# Side-chain swaps in a minibinder against YajD

The binder covers a patch of the putative HNH nuclease YajD made largely of loops, where nonpolar side chains lie among charged ones. Two helices of the 92-residue minibinder face this surface.

Target sequence: MARKVCASAGCRNITTKRFCSQCQIKVDIRDKESAKKRAKKSAKRYDPKYQAFYKSPEWKALRERKIKQEPLCETCKDNGFIREGQDVDHVIEIKDDFSLRLDITNLRTLCRSCHVHKTVKVRKAREEKNVGRMGW

Starting binder: PSLVARLLKEINAEGQRLQREHPSVAEELFRLMEAGVLVLIALNRAGASDDLLRELAQLAIDYLVAIAEGDPGATVADFVRKGERAVERVRQ

The two are predicted to dock like this:
Amino acid sequence: MARKVCASAGCRNITTKRFCSQCQIKVDIRDKESAKKRAKKSAKRYDPKYQAFYKSPEWKALRERKIKQEPLCETCKDNGFIREGQDVDHVIEIKDDFSLRLDITNLRTLCRSCHVHKTVKVRKAREEKNVGRMGW
Amino acid sequence: PSLVARLLKEINAEGQRLQREHPSVAEELFRLMEAGVLVLIALNRAGASDDLLRELAQLAIDYLVAIAEGDPGATVADFVRKGERAVERVRQ
């Protein structure tokens, strides 16, 4: 193995690996912390409390109140169309801020079409980014 | 589709036609369309008969036409008052 300068910025230690032992320790700690953050974020996304929330009587009552107060699709109305709402959506998703889950000002009423269109548009945009990056 | 879905579509279509023909009152026409649809949803939830749903849908269309023709007696507030009375009668 050829001896070379450590790949860490500003480090001049000689190593046979990409990083010298001191910088490898720092990289390992940073990688562990990043992996821990990703695992915590992923666990938060799949946390049973989010699934349980949508089954809760508090949510069901709030959803019914929101549809009763605002029975029309808000997206259709903003675009000059009148259509009955069928879904209640969180503006700030509960996985992003759980404290807003029962805040009626964080809710919007959508028709099925607007909700489906939003989901398809987001999915297509992600697919276009992945194809365009040629993520070989 | 349900009767309510068809009636909502009819109100929306007539209102949009009248908005194109009478742009000076397009905002008031939109408000009447909104009120008509809301009254129909409330009547349907209260269990109104199909005949009553059709009656209120036709009333909404009549108000749209009257607003477009410049009838000062045809207001959104007057339509809403009549719609609310119809909902209340069904709930009793």
């Amino acid at each position: 193995m050829a001896r070379k300068v450590c790949a860490s910025a500003g480090c001049r230690n000689i190593t046979t690996k990409r990083f010298c032992s001191q910088c490898q320790i720092k990289v390992d700690i940073r990688d562990k912390e990043s992996a821990k953050k990703r695992a915590k974020k992923s666990a938060k996304r799949y946390d049973p409390k989010y699934q349980a929330f949508y089954k809760s009587p508090e949510w069901k009552a709030l959803r019914e109140r929101k549809i009763k107060q605002e029975p029309l699709c808000e997206t259709c109305k903003d675009n000059g169309f009148i259509r009955e709402g069928q879904d209640v959506d969180h503006v700030i998703e509960i996985k992003d801020d759980f404290s807003l889950r029962l805040d009626i000002t964080n809710l919007r009423t959508l028709c099925r079409s607007c909700h489906v269109h939003k989901t398809v548009k987001v999915r297509k945009a992600r697919e276009e980014k992945n194809v365009g990056r040629m993520g070989w | 589709p349900s009767l309510v879905a068809r009636l909502l579509k009819e109100i929306n279509a007539e209102g949009q036609r009248l908005q194109r023909e009478h742009p000076s009152v397009a905002e008031e026409l939109f408000r009447l369309m909104e009120a008509g649809v809301l009254v129909l949803i409330a009547l349907n939830r209260a269990g109104a008969s199909d005949d009553l749903l059709r009656e209120l849908a036709q009333l909404a269309i009549d108000y749209l036409v009257a607003i477009a023709e410049g009838d000062p007696g045809a207001t959104v507030a007057d339509f809403v008052r009549k719609g609310e009375r119809a909902v209340e009668r069904v709930r009793q």

All structures and binding effects described here come from a predictive model, with none measured at the bench.

At the start, binder helix 2 lays Phe30 against target Lys77, Gly80 and Ile82, with Met33 and Val37 also meeting that isoleucine. Binder Glu34 forms a salt bridge with target Lys77. Further along, binder Leu38 covers target Pro71 and Leu72, and binder Ile41 meets target Pro71 and Glu84. From helix 1, Gln16 rests on target Phe81.

Every swap is in the binder. Each mutant is compared with the parent sequence, meaning the best design up to that point.

## 1. Phe30Trp + Glu34Asp

This mutant is predicted to bind far worse than the parent sequence, and the model cannot place it reliably. Both original residues touch target Lys77. Tryptophan may crowd that site, or the shorter aspartate may reach the lysine less easily.

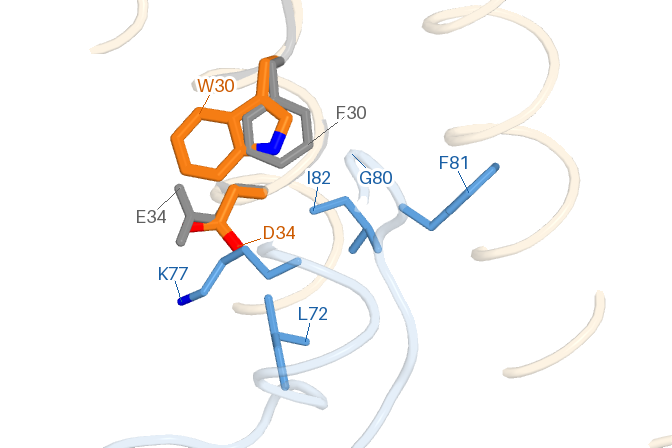
Phe30Trp + Glu34Asp overlaid on the parent pose, with old side chains gray, new ones orange, and target Leu72, Lys77, Gly80, Phe81 and Ile82 blue. Throughout, dashed lines are the polar contacts of just the one model drawn; the text follows the consensus of the predictions, so the two can differ.

## 2. Met33Val + Leu38His + Arg45Phe

Predicted binding is much weaker, with no dependable placement. Histidine puts a polar ring where leucine covers target Pro71 and Leu72, and valine shortens the reach toward target Ile82. Either could spoil the nonpolar fit, though replacing Arg45, which only grazes target Ile67, Lys68 and Pro71, may also matter.

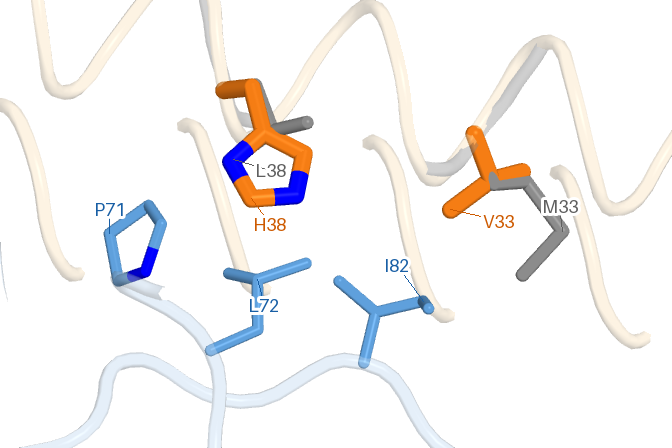
Leu38His + Met33Val overlaid on the parent pose beside target Pro71, Leu72 and Ile82.

## 3. Phe30Tyr + Ile41Phe + Arg45Leu

The mutant scores far below the parent sequence. Its position is uncertain, so new contacts cannot be read. A phenyl ring may be too bulky where Ile41 fits against target Pro71 and Glu84, but the added hydroxyl at 30 and the lost charge at 45 cannot be ruled out.

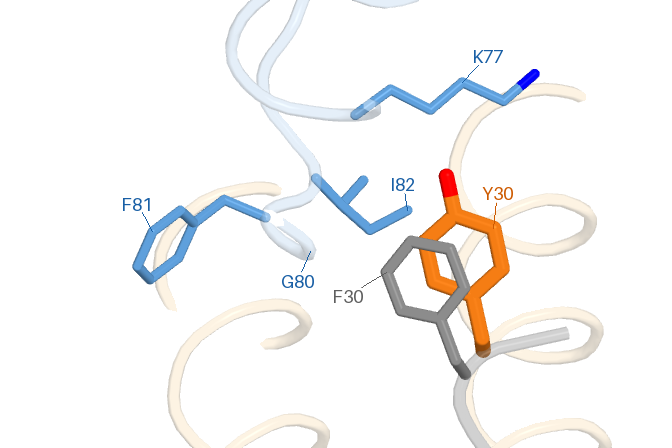
Phe30Tyr with target Lys77, Gly80, Phe81 and Ile82.

## 4. Glu34Ile + Arg45Ser

By the model, this mutant is much less likely to bind, and no clear arrangement emerges. Isoleucine cannot keep the salt bridge to target Lys77, a plausible cause. Serine also gives up arginine's long reach at the edge of the patch.

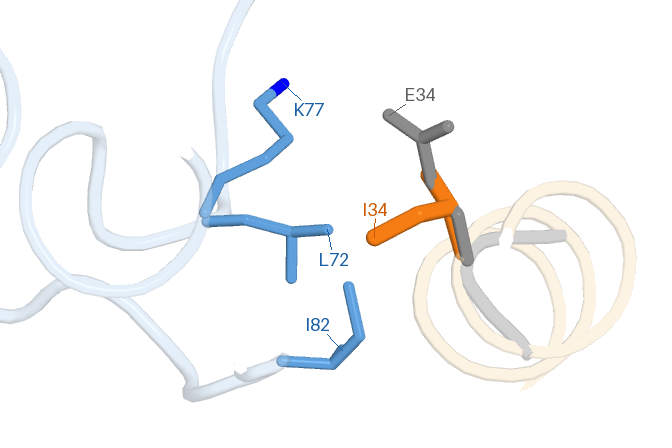
Glu34Ile overlaid on the parent pose near target Leu72, Lys77 and Ile82.

## 5. Lys9Glu + Asn44Arg

This pair is predicted to bind better and becomes the parent sequence. Asn44 on helix 2 has no lasting target contact, whereas the longer, positive arginine forms a salt bridge with target Glu84. That bridge is the likelier explanation, since position 9 on helix 1 has no steady partner before or after, but the swaps are not tested separately.

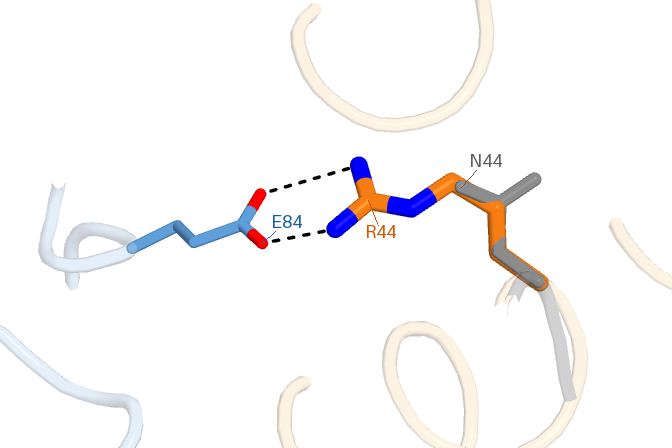
Asn44Arg with target Glu84.

## 6. Glu34Ala + Arg44Asn

A far weaker binder is expected, and the model finds no convincing complex. The swaps remove the salt bridges to target Lys77 and Glu84 together. Neither neutral replacement can supply an opposite charge, which suggests that one or both pairings help hold helix 2 in place.

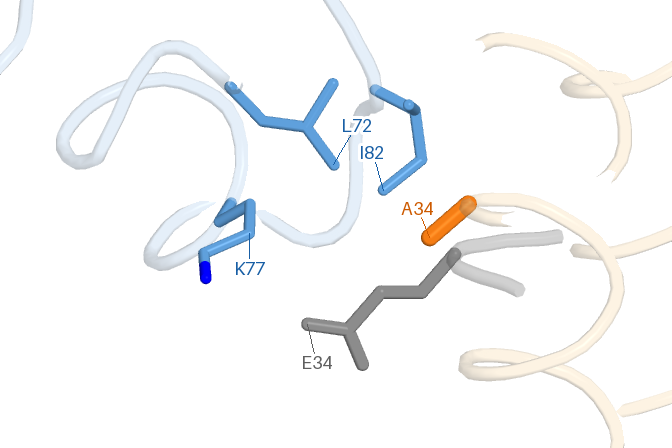
Glu34Ala with target Leu72, Lys77 and Ile82.

## 7. Phe30Tyr + Met33Asn

The mutant scores about level with the parent sequence, which is retained. Tyr30 keeps target Gly80 and Ile82 but loses Lys77, while Asn33 settles against Ile82, which Met33 only brushes in this parent. Binder Glu34 gains contact with target Leu72. On helix 1, Asn12 leaves target Ile82 and Gln16 loses its hydrogen bond to the target Gly80 backbone. These gains and losses may cancel.

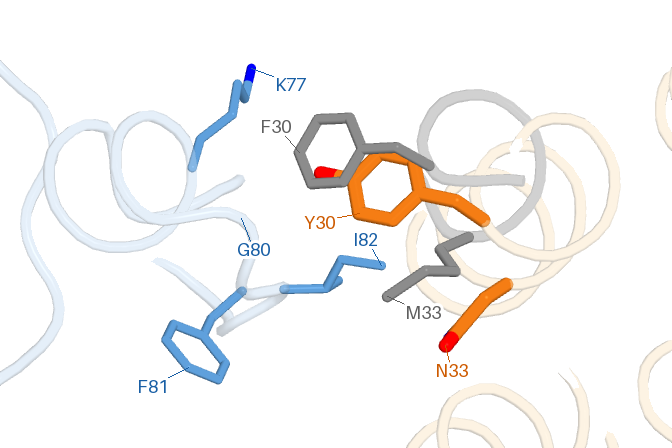
Phe30Tyr + Met33Asn with target Lys77, Gly80, Phe81 and Ile82.

## 8. Gln19Thr + Glu34Val + Ile41Arg

Predicted binding is far weaker, and the placement is unreliable. Valine removes the charge facing target Lys77, and arginine puts a long, charged side chain where isoleucine covers target Pro71. Both are likelier causes than the change at Gln19, which has no stable target contact here.

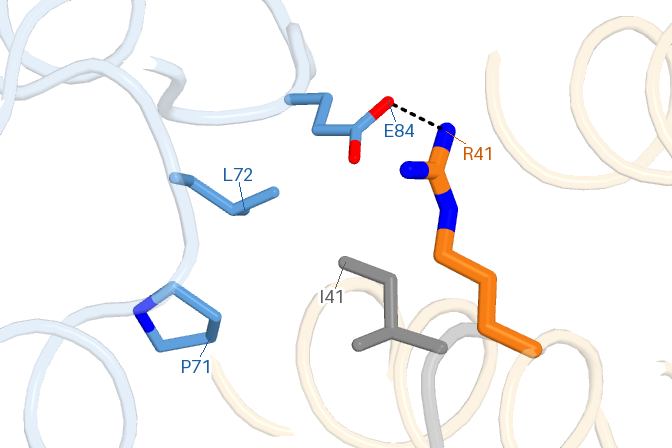
Ile41Arg with target Pro71, Leu72 and Glu84.

## 9. Gln16Leu + Phe30Ile + Val37Ala

This mutant scores above the parent sequence, and all three swaps carry forward. Leu16 gives up the hydrogen bond to target Gly80 but stays on target Phe81, whose ring suits a nonpolar neighbour. Ile30 keeps only Gly80, losing target Lys77 and Ile82. Ala37 touches target Leu72 as well as Ile82, perhaps because a smaller side chain lets the helix sit closer.

Elsewhere, binder Gln19 gains a hydrogen bond to the Gly80 backbone, and binder Met33 and Glu34 press against Ile82 and Lys77 respectively. No single swap can take the credit.

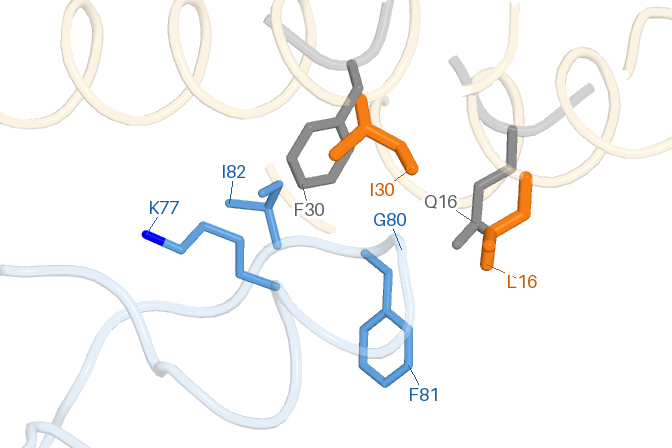
Phe30Ile + Gln16Leu with target Lys77, Gly80, Phe81 and Ile82.

## 10. Met33Trp + Arg44Asn

The model rates this mutant much less likely to bind and leaves its position unresolved. Asparagine forfeits the salt bridge to target Glu84. Rigid tryptophan may also overfill the space where flexible methionine lies against target Phe81 and Ile82.

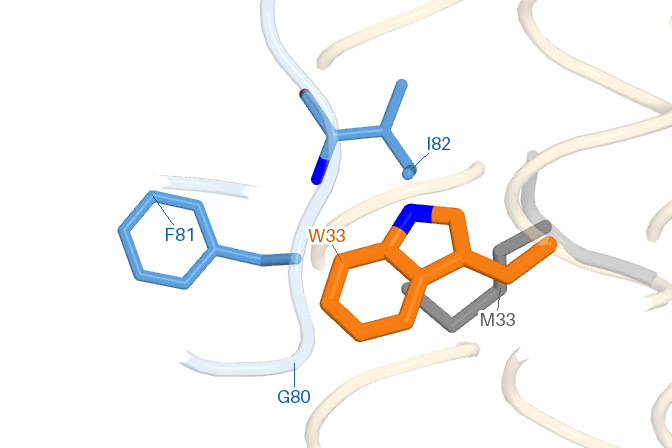
Met33Trp overlaid on the parent pose beside target Gly80, Phe81 and Ile82.

## 11. Glu34Asn + Ala37Ile

This pair is predicted to bind far worse, with no trustworthy complex. Asparagine lacks the charge that pairs with target Lys77, and isoleucine adds branched bulk where alanine nestles against target Leu72 and Ile82. Either could unseat helix 2.

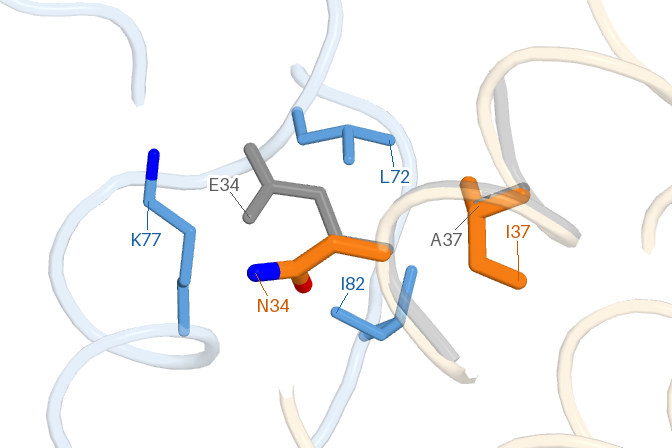
Glu34Asn + Ala37Ile overlaid on the parent pose near target Leu72, Lys77 and Ile82.

## 12. Leu16Gln + Glu34Asp

The mutant is expected to be a weaker binder. Gln16 still touches target Phe81, and Asp34 keeps the salt bridge to target Lys77 but no longer lies against that residue. The cost may come from the shorter acid, from a more polar partner for Phe81, or from both.

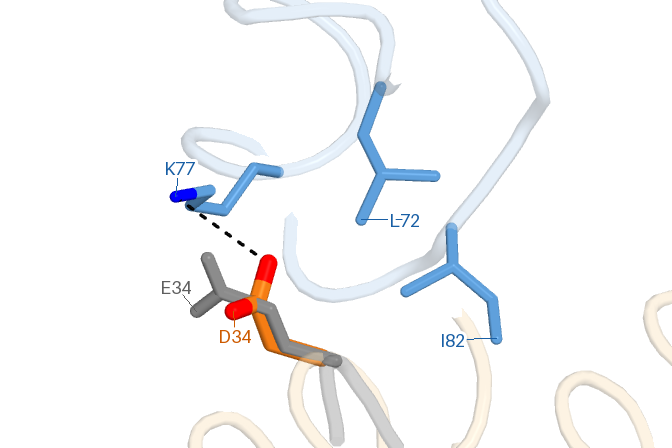
Glu34Asp with target Leu72, Lys77 and Ile82.

## 13. Arg44Tyr

This single swap scores far below the parent sequence. Tyrosine loses the salt bridge to target Glu84 and finds no lasting contact, while binder Asn12 comes away from target Phe81. The result isolates position 44 and supports the inference that its charge pairing matters.

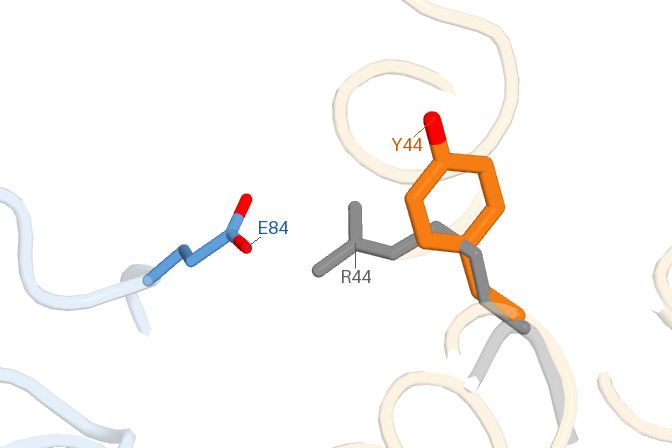
Arg44Tyr with target Glu84.

## 14. Ile30Phe

Predicted binding is stronger, and this mutant becomes the parent sequence. The restored ring spans target Lys77, Gly80 and Ile82, where isoleucine reaches only Gly80. Binder Leu8 now meets target Arg83, and binder Arg45 hydrogen-bonds to the target Ile67 backbone. Binder Gln19 loses its bond to Gly80, and Glu34 keeps its salt bridge but packs less closely on Lys77. Mutant 9 therefore probably improves in spite of Ile30.

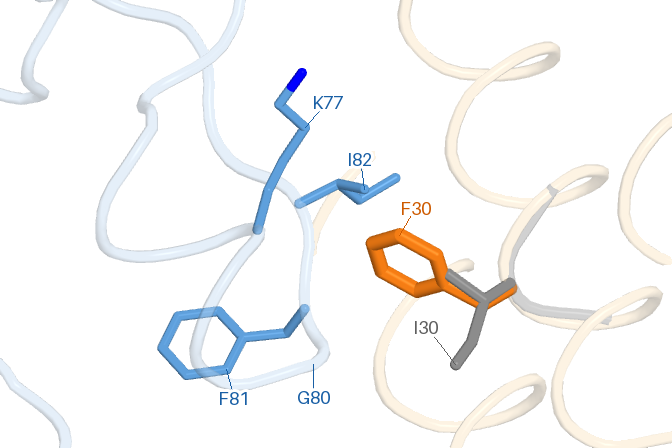
Ile30Phe, with the earlier binder overlaid on the mutant's pose, beside target Lys77, Gly80, Phe81 and Ile82.

## 15. Phe30Ala + Ile41Tyr + Arg45Trp

A much weaker binder is expected, and the model cannot settle on a placement. Alanine removes the ring covering target Lys77, Gly80 and Ile82. Tyrosine may crowd target Pro71, and tryptophan replaces an arginine that bonds to target Ile67 and leans on Lys68. Their individual costs are unknown.

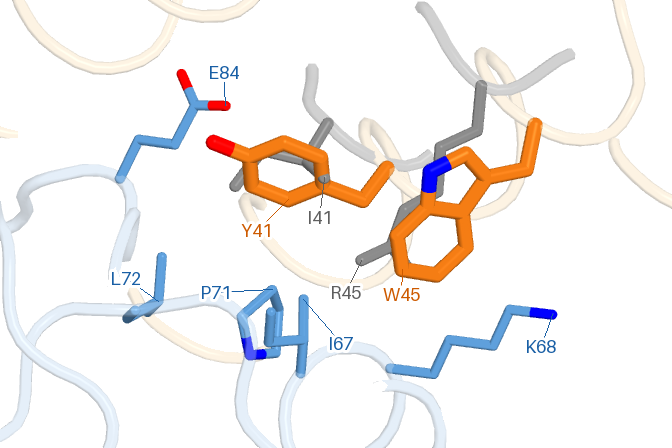
Ile41Tyr + Arg45Trp with target Ile67, Lys68, Pro71, Leu72 and Glu84.

## 16. Glu9Gly + Phe30Asn + Arg44Glu

This mutant is predicted to bind far worse. Glycine loses the salt bridge that Glu9 makes with target Arg83 in this parent, Asn30 merely grazes target Gly80, and Glu44 brings a like charge close to target Glu84. Binder Leu8 also leaves Arg83, and binder Glu34 loses its bridge to target Lys77. Repulsion and lost contacts probably act together.

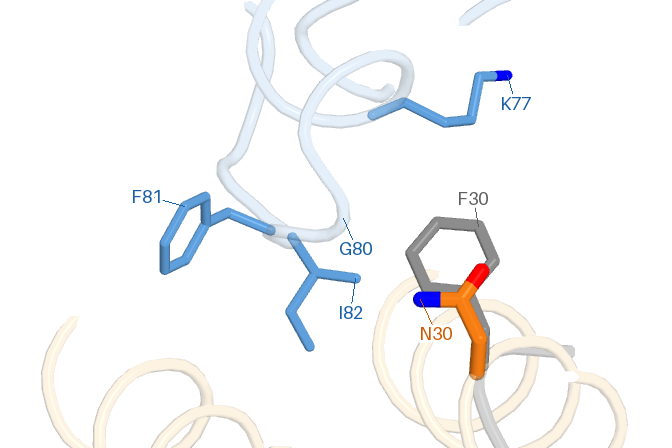
Phe30Asn with target Lys77, Gly80, Phe81 and Ile82.

## The resulting design and what YajD wants

Mutant 14 is the best overall. It carries Lys9Glu + Gln16Leu + Val37Ala + Asn44Arg, has a confidently modelled interface, and is predicted to bind far better than the start.

Final binder: PSLVARLLEEINAEGLRLQREHPSVAEELFRLMEAGALVLIALRRAGASDDLLRELAQLAIDYLVAIAEGDPGATVADFVRKGERAVERVRQ

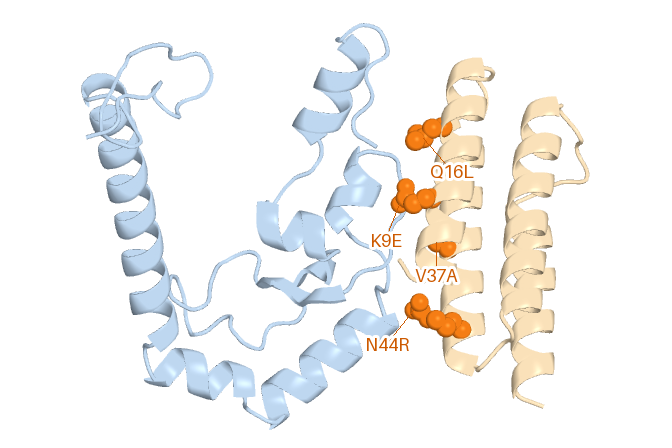
The final complex, with the target pale blue, the binder pale orange, and side chains that differ from the start as orange spheres.

The predictions favor a nonpolar centre bordered by complementary charges. The clearest evidence, from single swaps, supports a phenyl ring at binder position 30 over target Lys77, Gly80 and Ile82, and arginine at 44 opposite target Glu84. Glutamate at 34 also appears important opposite target Lys77: every mutant replacing it scores lower, though always alongside other swaps.

With less direct support, the predictions favor leucine at 16 on target Phe81, a small residue at 37 against target Leu72 and Ile82, and aliphatic residues at 38 and 41 over target Pro71. Binder Met33 and Asn12 add contacts with target Ile82, Leu8 and Glu9 engage target Arg83, and Arg45 reaches the target Ile67 backbone.

The same predictions argue against removing or reversing the charges at 34 and 44, or shrinking the ring at 30. More tentatively, they disfavor bulky aromatics at 33 and 41 and a polar residue at 38.